# Reading a Nanobody Interface on Migration and Invasion Enhancer 1

## The sequences and the site

The target is migration and invasion enhancer 1 from Tephritidae, possibly one domain of it: MENLNKISTAMGKSIQVDVEHCGLCAAHARQCRSLQKYIMNEQPDTDLVCRAGRRGSFEVVINGMLVHSKLQTQAFPSQDDILQRVKNVQAGLPPNYIKAENICTLM

The binder is a nanobody, and this is the starting design: QVQLQESGGGLVQPGGSLRLSCAASGFALKNANLRWYRQAPGEEREFVAFIEDSGDLINYADSVKGRFTISRDNGKNTLYLQMNSLKPEDTAVYFCVARQSFGGPSWGQGTQVTVSS

Co-folded model of the target and the binder:
């Protein structure tokens, strides 16, 4: 029995979230910590790490996939939207997945 | 080379205490989210404790709250788990885990804790 292989397999299911935020403004760091607390309380096996980076940034990456860019949108993300995208990835769906019934509402 | 090495495990009687250490090399612990996990024989791994890279957020599994304390010493680049009021159900291999931003997790090899009379 290969106990180390079982441990490695279990670890491979974790969702990794990485956030690059502006290093010049304390408000961006606080936004990242707030998002981190929210996501990890709702999804305890999700790991979110903040990093100071480019001016004006707040870039959210889930398992290597960019899901929000403040550099492009000029807005912070909705925390509930980021949570839904984490849930989609955990379920094996694309991060931007939308149920068919919700598509009709958006028309 | 990123490496994590746990130590401080052993055999202890119920109600006893142990302090686990996790020495890190190849990176600074202050730049990583840090966790302890444990795994009992025949079971899946179980989350035990978490400390955020800034140190501001600390969480515990409900089964260990009030008995275990996670901490770190950035000067010694070492993560700790103080375990008090130990119970037979705390018997497991304990692992430390570190994840830096935009990197994957790094795991230690584990240290055995056995709580038995």

Residues are numbered sequentially along each chain shown, not by an antibody scheme. All structures and binding outcomes here are computed from predicted interfaces; none has been measured, and real binding remains unknown.

The site on the target combines helix residues (K6 to M11, and R33 to N41) with strand residues (Q16 to E20, and D47 to R51). It offers acids at D18 and D47, a base at R33, and greasy surface at M11, M40 and V49. In the starting design, CDR1 residues N33 and R35 meet D47, CDR2 lies along the helix carrying R33 and M40, and CDR3 runs beside the strands.

Each variant below changes the best design so far. Try to guess each outcome before reading on.

## CDR2 along the R33–N41 helix

What happens with L57R? Binder L57, in CDR2, packs against target K37, a contact between a greasy side chain and a charged one.

Prediction: computed binding goes up, and L57R is carried forward. R57 now hydrogen-bonds to the backbone of M40 and packs on M40 and N41. A likely reason is that arginine is long and polar enough to combine both kinds of contact.

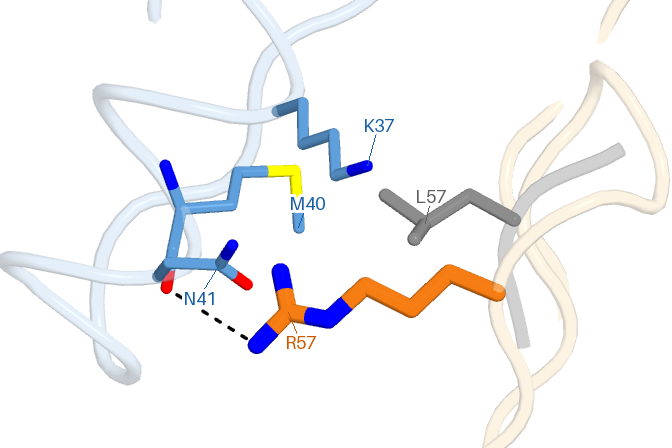
L57R with target residues K37, M40 and N41; the old side chain is gray, the new one orange and the target's residues blue. Dashes in these pictures mark polar contacts in a single prediction; some don't hold up in repeat predictions, and the text doesn't count them.

What happens when E52L and G103H are made together? In CDR2, binder E52 packs on target Q36. In CDR3, G103 has only slight contact with Q16 and D18.

Prediction: computed binding goes up again, and both mutations are kept. L52 packs on Q36 and also M40, while H103 makes only faint contact with Q16. Leucine probably suits the greasy M40 better than a charged glutamate does, but the pair was changed together, so the credit cannot be divided.

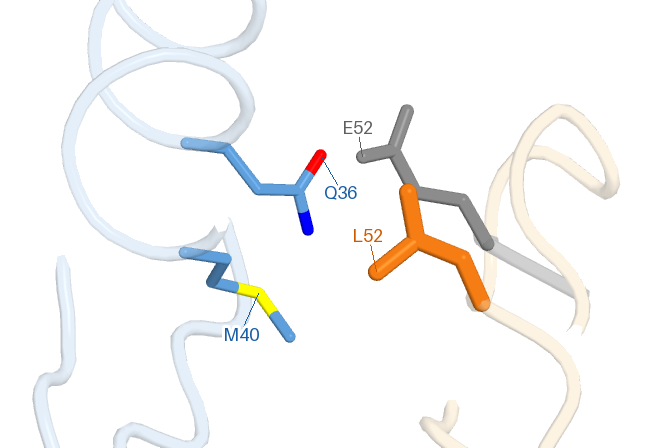
E52L with target residues Q36 and M40.

What happens when F50L and D56E are made together? Both sit in CDR2: F50 packs on target M40, and D56 lies near K37 without a firm contact.

Prediction: computed binding stays about level, so the best design so far is unchanged. L50 has little left of the M40 contact, whereas E56 forms a salt bridge with K37. The smaller side chain's loss may offset the new charge pair, though this variant cannot separate the two.

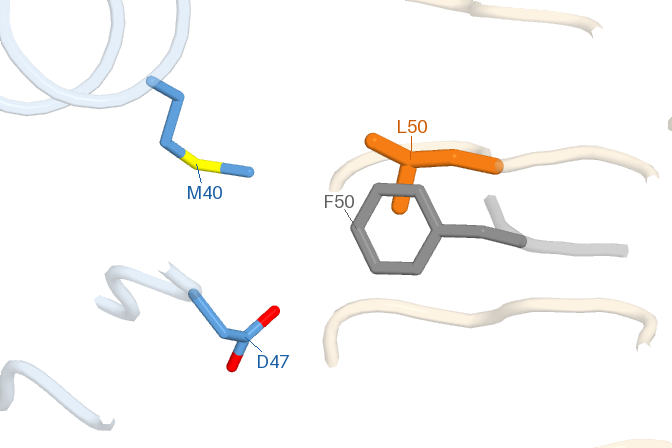
F50L with target residues M40 and D47.

## Between CDR3 and CDR2

What happens with Q100R? Binder Q100, in CDR3, sits loosely near target D18 and V49.

Prediction: computed binding goes down sharply, and the mutation is dropped. The backbone of R100 hydrogen-bonds to Q16, but neighboring R99 loses its bond to the backbone of V17, and N33 loses its packing on D47 and V49. The larger side chain may disturb its neighbors, although these contacts do not fully explain so large a drop.

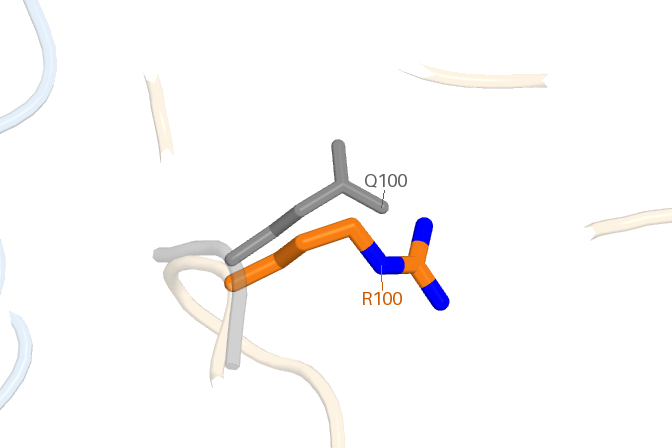
Q100R, with no target residue close enough to be drawn.

What happens with F50W? The best design so far still has F50 packing on target M40 from CDR2.

Prediction: computed binding falls a long way, and F50 stays. W50 packs on both M40 and N41, yet R57 loses its contacts with those same two residues. Tryptophan's extra bulk is the likely problem: it gains surface for itself while apparently crowding out a neighbor.

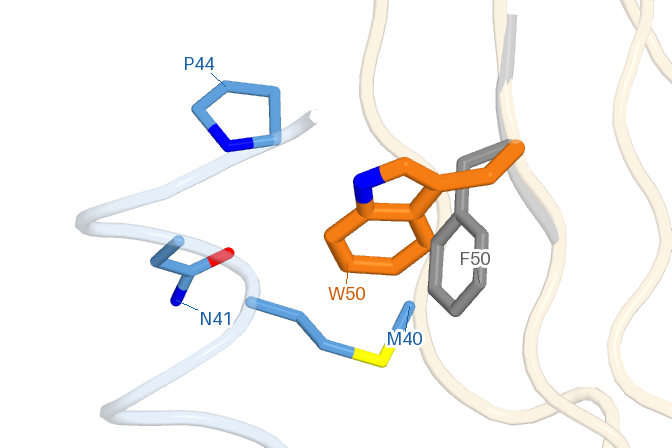
F50W with target residues M40, N41 and P44, the old binder laid onto the new pose.

What happens with H103N? Binder H103, in CDR3, makes only slight contact with target Q16.

Prediction: there is little change in computed binding, and H103 remains. N103 touches Q16 just as lightly, while S101 loses its hydrogen bond to the backbone of V49. With so little contact before or after, the choice between these two polar side chains probably matters little.

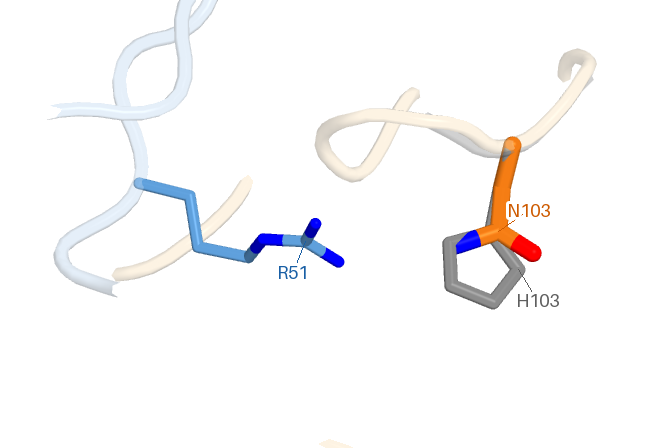
H103N with target residue R51.

What happens with R57F? Binder R57 hydrogen-bonds to the backbone of target M40 and to N41, and packs on M40.

Prediction: computed binding goes down, so R57 is retained. F57 packs on K37 and N41, the binder settles differently on the target, and F102 in CDR3 no longer packs on V61. Phenylalanine offers surface but cannot replace arginine's side-chain hydrogen bonds, which may account for part of the loss.

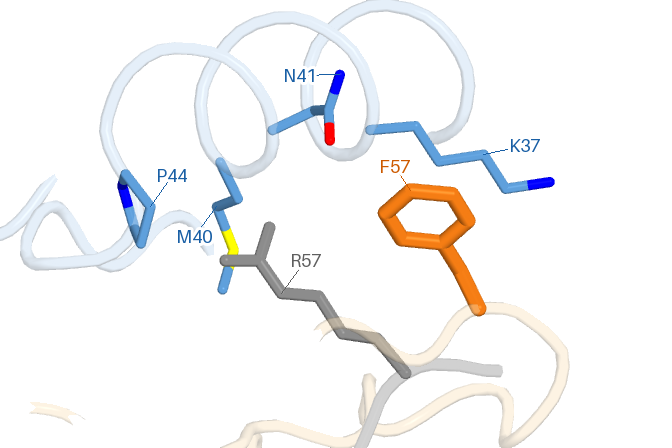
R57F with target residues K37, M40, N41 and P44.

What happens when S54Y and F102N are made together? In CDR2, binder S54 sits lightly by target R33. In CDR3, F102 packs on D18, V19, E20, R51 and V61, and its backbone hydrogen-bonds to D18.

Prediction: computed binding drops steeply, and neither mutation is kept. Y54 packs on R33, but N102 retains only the backbone bond to D18, and R57 loses its M40 contacts. Replacing a large aromatic ring with a small polar side chain plausibly costs much of the packing, though the share due to each mutation is unknown.

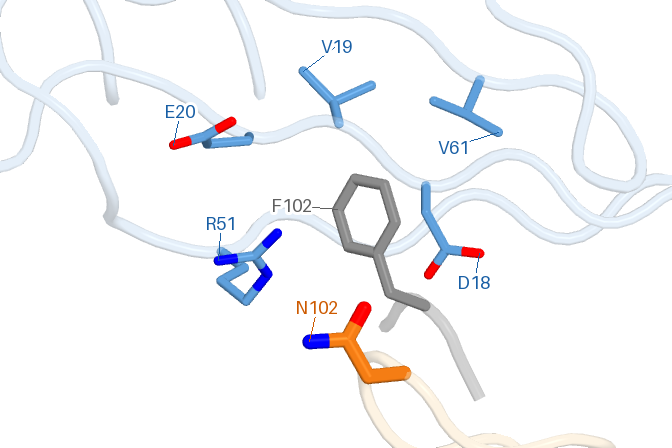
F102N with target residues D18, V19, E20, R51 and V61.

## The V49–R51 strand, D47 and R33

What happens with S101A? Binder S101, in CDR3, packs on target V49 and R51 and hydrogen-bonds to the backbone of V49.

Prediction: computed binding goes up, and A101 joins the best design so far. The hydrogen bond is gone, but the packing on V49 and R51 remains, and D53 gains a bond to the backbone of C50. A small nonpolar side chain probably suits the surface beside V49 better than a polar one.

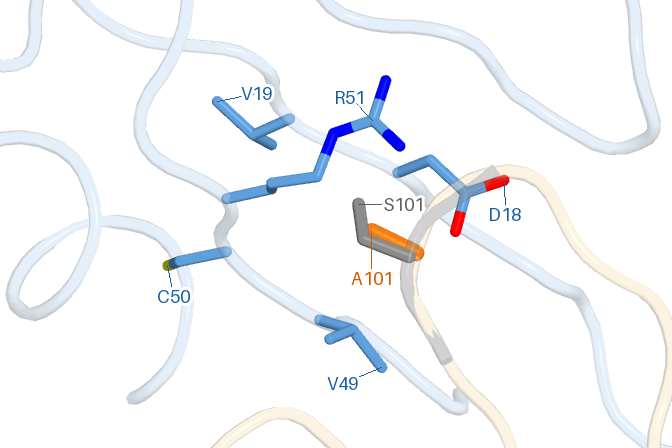
S101A with target residues D18, V19, V49, C50 and R51.

What happens with R35L? Binder R35, in CDR1, forms a salt bridge with target D47 and packs on M11.

Prediction: computed binding goes down, and R35 stays. L35 keeps the M11 packing but loses the salt bridge, and N33 no longer packs on D47. Leucine has no charge with which to answer the acid, a likely reason for the drop.

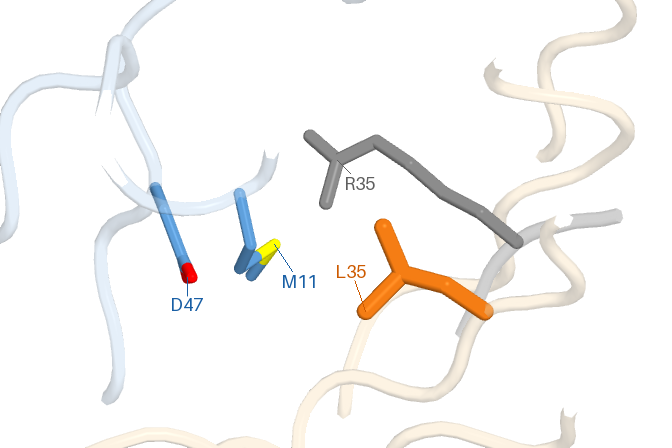
R35L with target residues M11 and D47.

What happens with D53L? Binder D53, in CDR2, forms a salt bridge with target R33 and hydrogen bonds to Q36 and the backbone of C50.

Prediction: the mutation lowers computed binding and is not adopted. L53 has only slight contact with Q36 and C50, and F50 loses its packing on M40. A greasy side chain cannot replace the charge pairing with R33, which probably explains some of the cost.

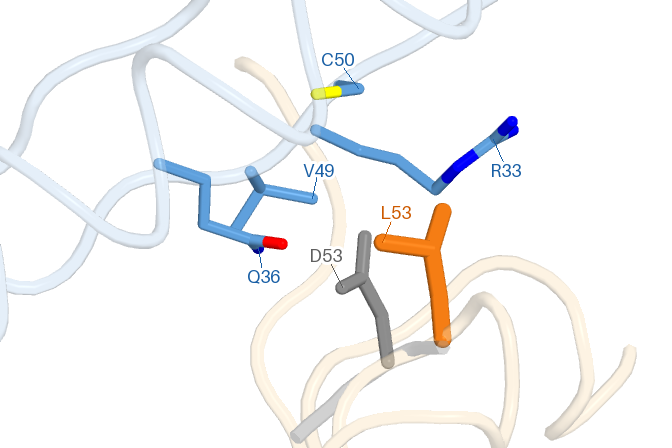
D53L with target residues R33, Q36, V49 and C50.

What happens with R35Q? Here the same CDR1 arginine, with its D47 salt bridge and M11 packing, becomes a polar but uncharged residue.

Prediction: computed binding goes down here too, leaving R35 in place. Q35 holds no lasting contact with the target, and N33 again loses its packing on D47. Polarity alone seems insufficient; the positive charge facing D47 appears to matter.

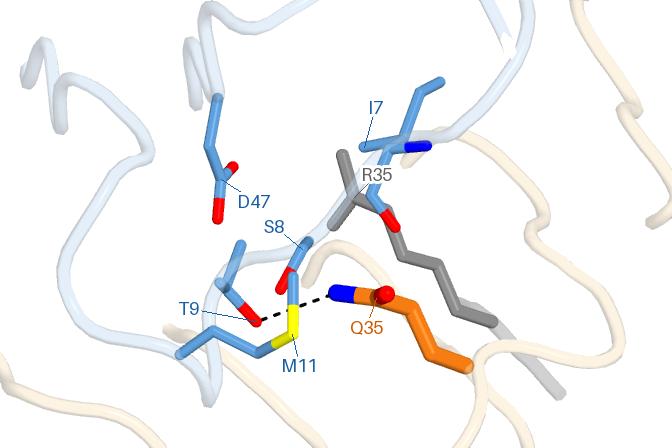
R35Q with target residues I7, S8, T9, M11 and D47.

## Charge and size across CDR3 and CDR2

What happens with R99F? Binder R99, in CDR3, forms salt bridges with target D18 and D47, hydrogen-bonds to the backbones of V17 and D47, and packs on Q16 and D47.

Prediction: computed binding goes down, and R99 is kept. F99 still packs on Q16 and D47 but has none of the charged or hydrogen-bonded contacts, and the binder's position shifts. Losing a positive charge between two acids is a reasonable explanation.

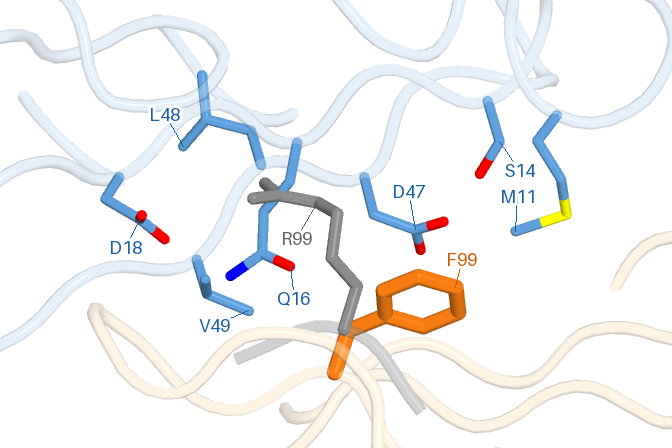
R99F with target residues M11, S14, Q16, D18, D47, L48 and V49.

What happens with A101K? Binder A101 now packs on target V49 and R51 from CDR3.

Prediction: computed binding collapses, and A101 stays. The model gives no placement reliable enough for reading new contacts. A long, positively charged lysine is a plausible misfit where a small side chain sat beside R51, itself positive.

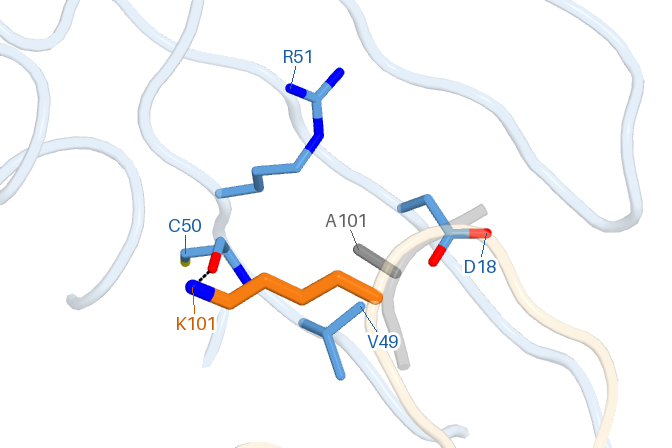
A101K with target residues D18, V49, C50 and R51.

What happens with S54F? Binder S54, in CDR2, packs on target R33.

Prediction: computed binding goes down, and S54 remains. F54 also packs on R33, but F50 loses its M40 packing and R57 its bond to the M40 backbone. The added bulk may disturb the rest of CDR2 more than it helps locally.

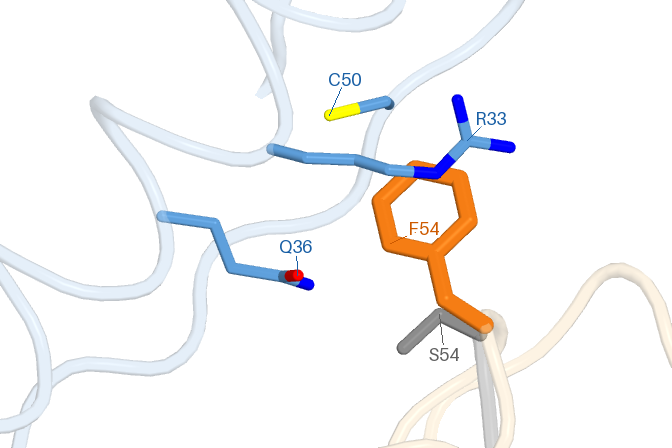
S54F with target residues R33, Q36 and C50.

What happens with D53K? This reverses the charge of the CDR2 residue that pairs with target R33 and hydrogen-bonds to Q36 and the backbone of C50.

Prediction: computed binding falls heavily, and D53 is kept. K53 retains a bond to the C50 backbone, but the binder shifts and N33 loses its packing on D47 and V49. Two positive charges, K53 and R33, would be expected to repel.

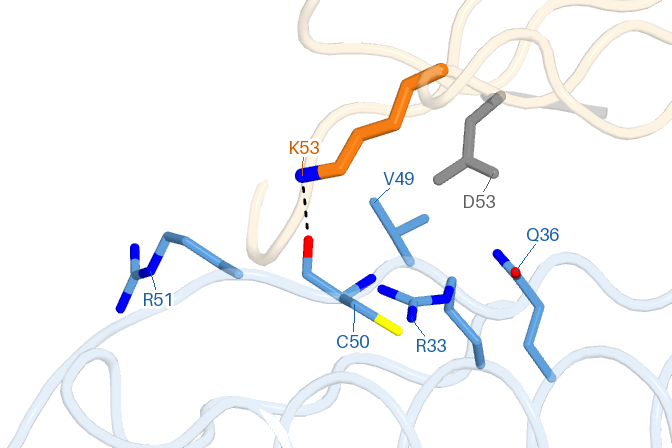
D53K with target residues R33, Q36, V49, C50 and R51.

## What this target wants from a binder

The overall best design carries L57R, E52L, G103H and S101A, and its computed binding is far above the start: QVQLQESGGGLVQPGGSLRLSCAASGFALKNANLRWYRQAPGEEREFVAFILDSGDRINYADSVKGRFTISRDNGKNTLYLQMNSLKPEDTAVYFCVARQAFHGPSWGQGTQVTVSS

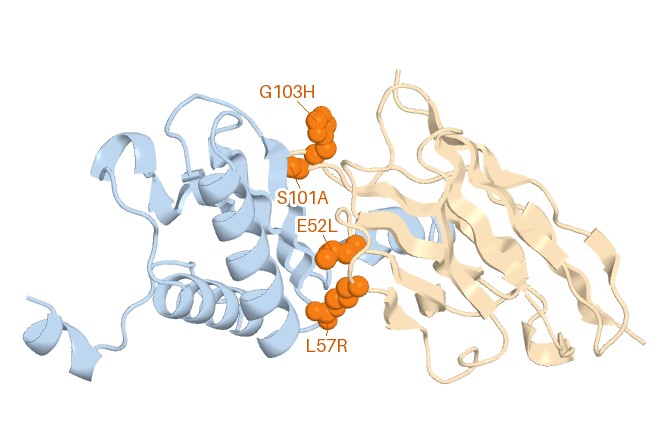
The whole final complex, target pale blue and binder pale orange, with the side chains that differ from the start as orange spheres.

The predictions favor matching charge first. Binder R35 and R99 answer the acids D47 and D18, and neither tolerates the uncharged replacements tried. D53 answers R33; leucine there is worse, and lysine much worse.

Along the helix, position 57 favors a long side chain that can hydrogen-bond near M40 and N41, as arginine does. Position 50 favors a greasy side chain smaller than tryptophan; leucine came out level with phenylalanine, but only alongside D56E. Leucine at 52 looks suitable beside M40, though it arrived with G103H. Position 54 favors staying small: phenylalanine alone is worse, and tyrosine failed in company with F102N.

In CDR3, position 101 favors a small, nonpolar side chain and disfavors lysine. F102 appears valuable for its broad packing, but its replacement was never tested alone. Arginine at 100 is best avoided, while position 103 seems indifferent between histidine and asparagine. N33, Y37, R45, P105 and W107 also touch the target in the final model, but none was varied, so their importance remains open.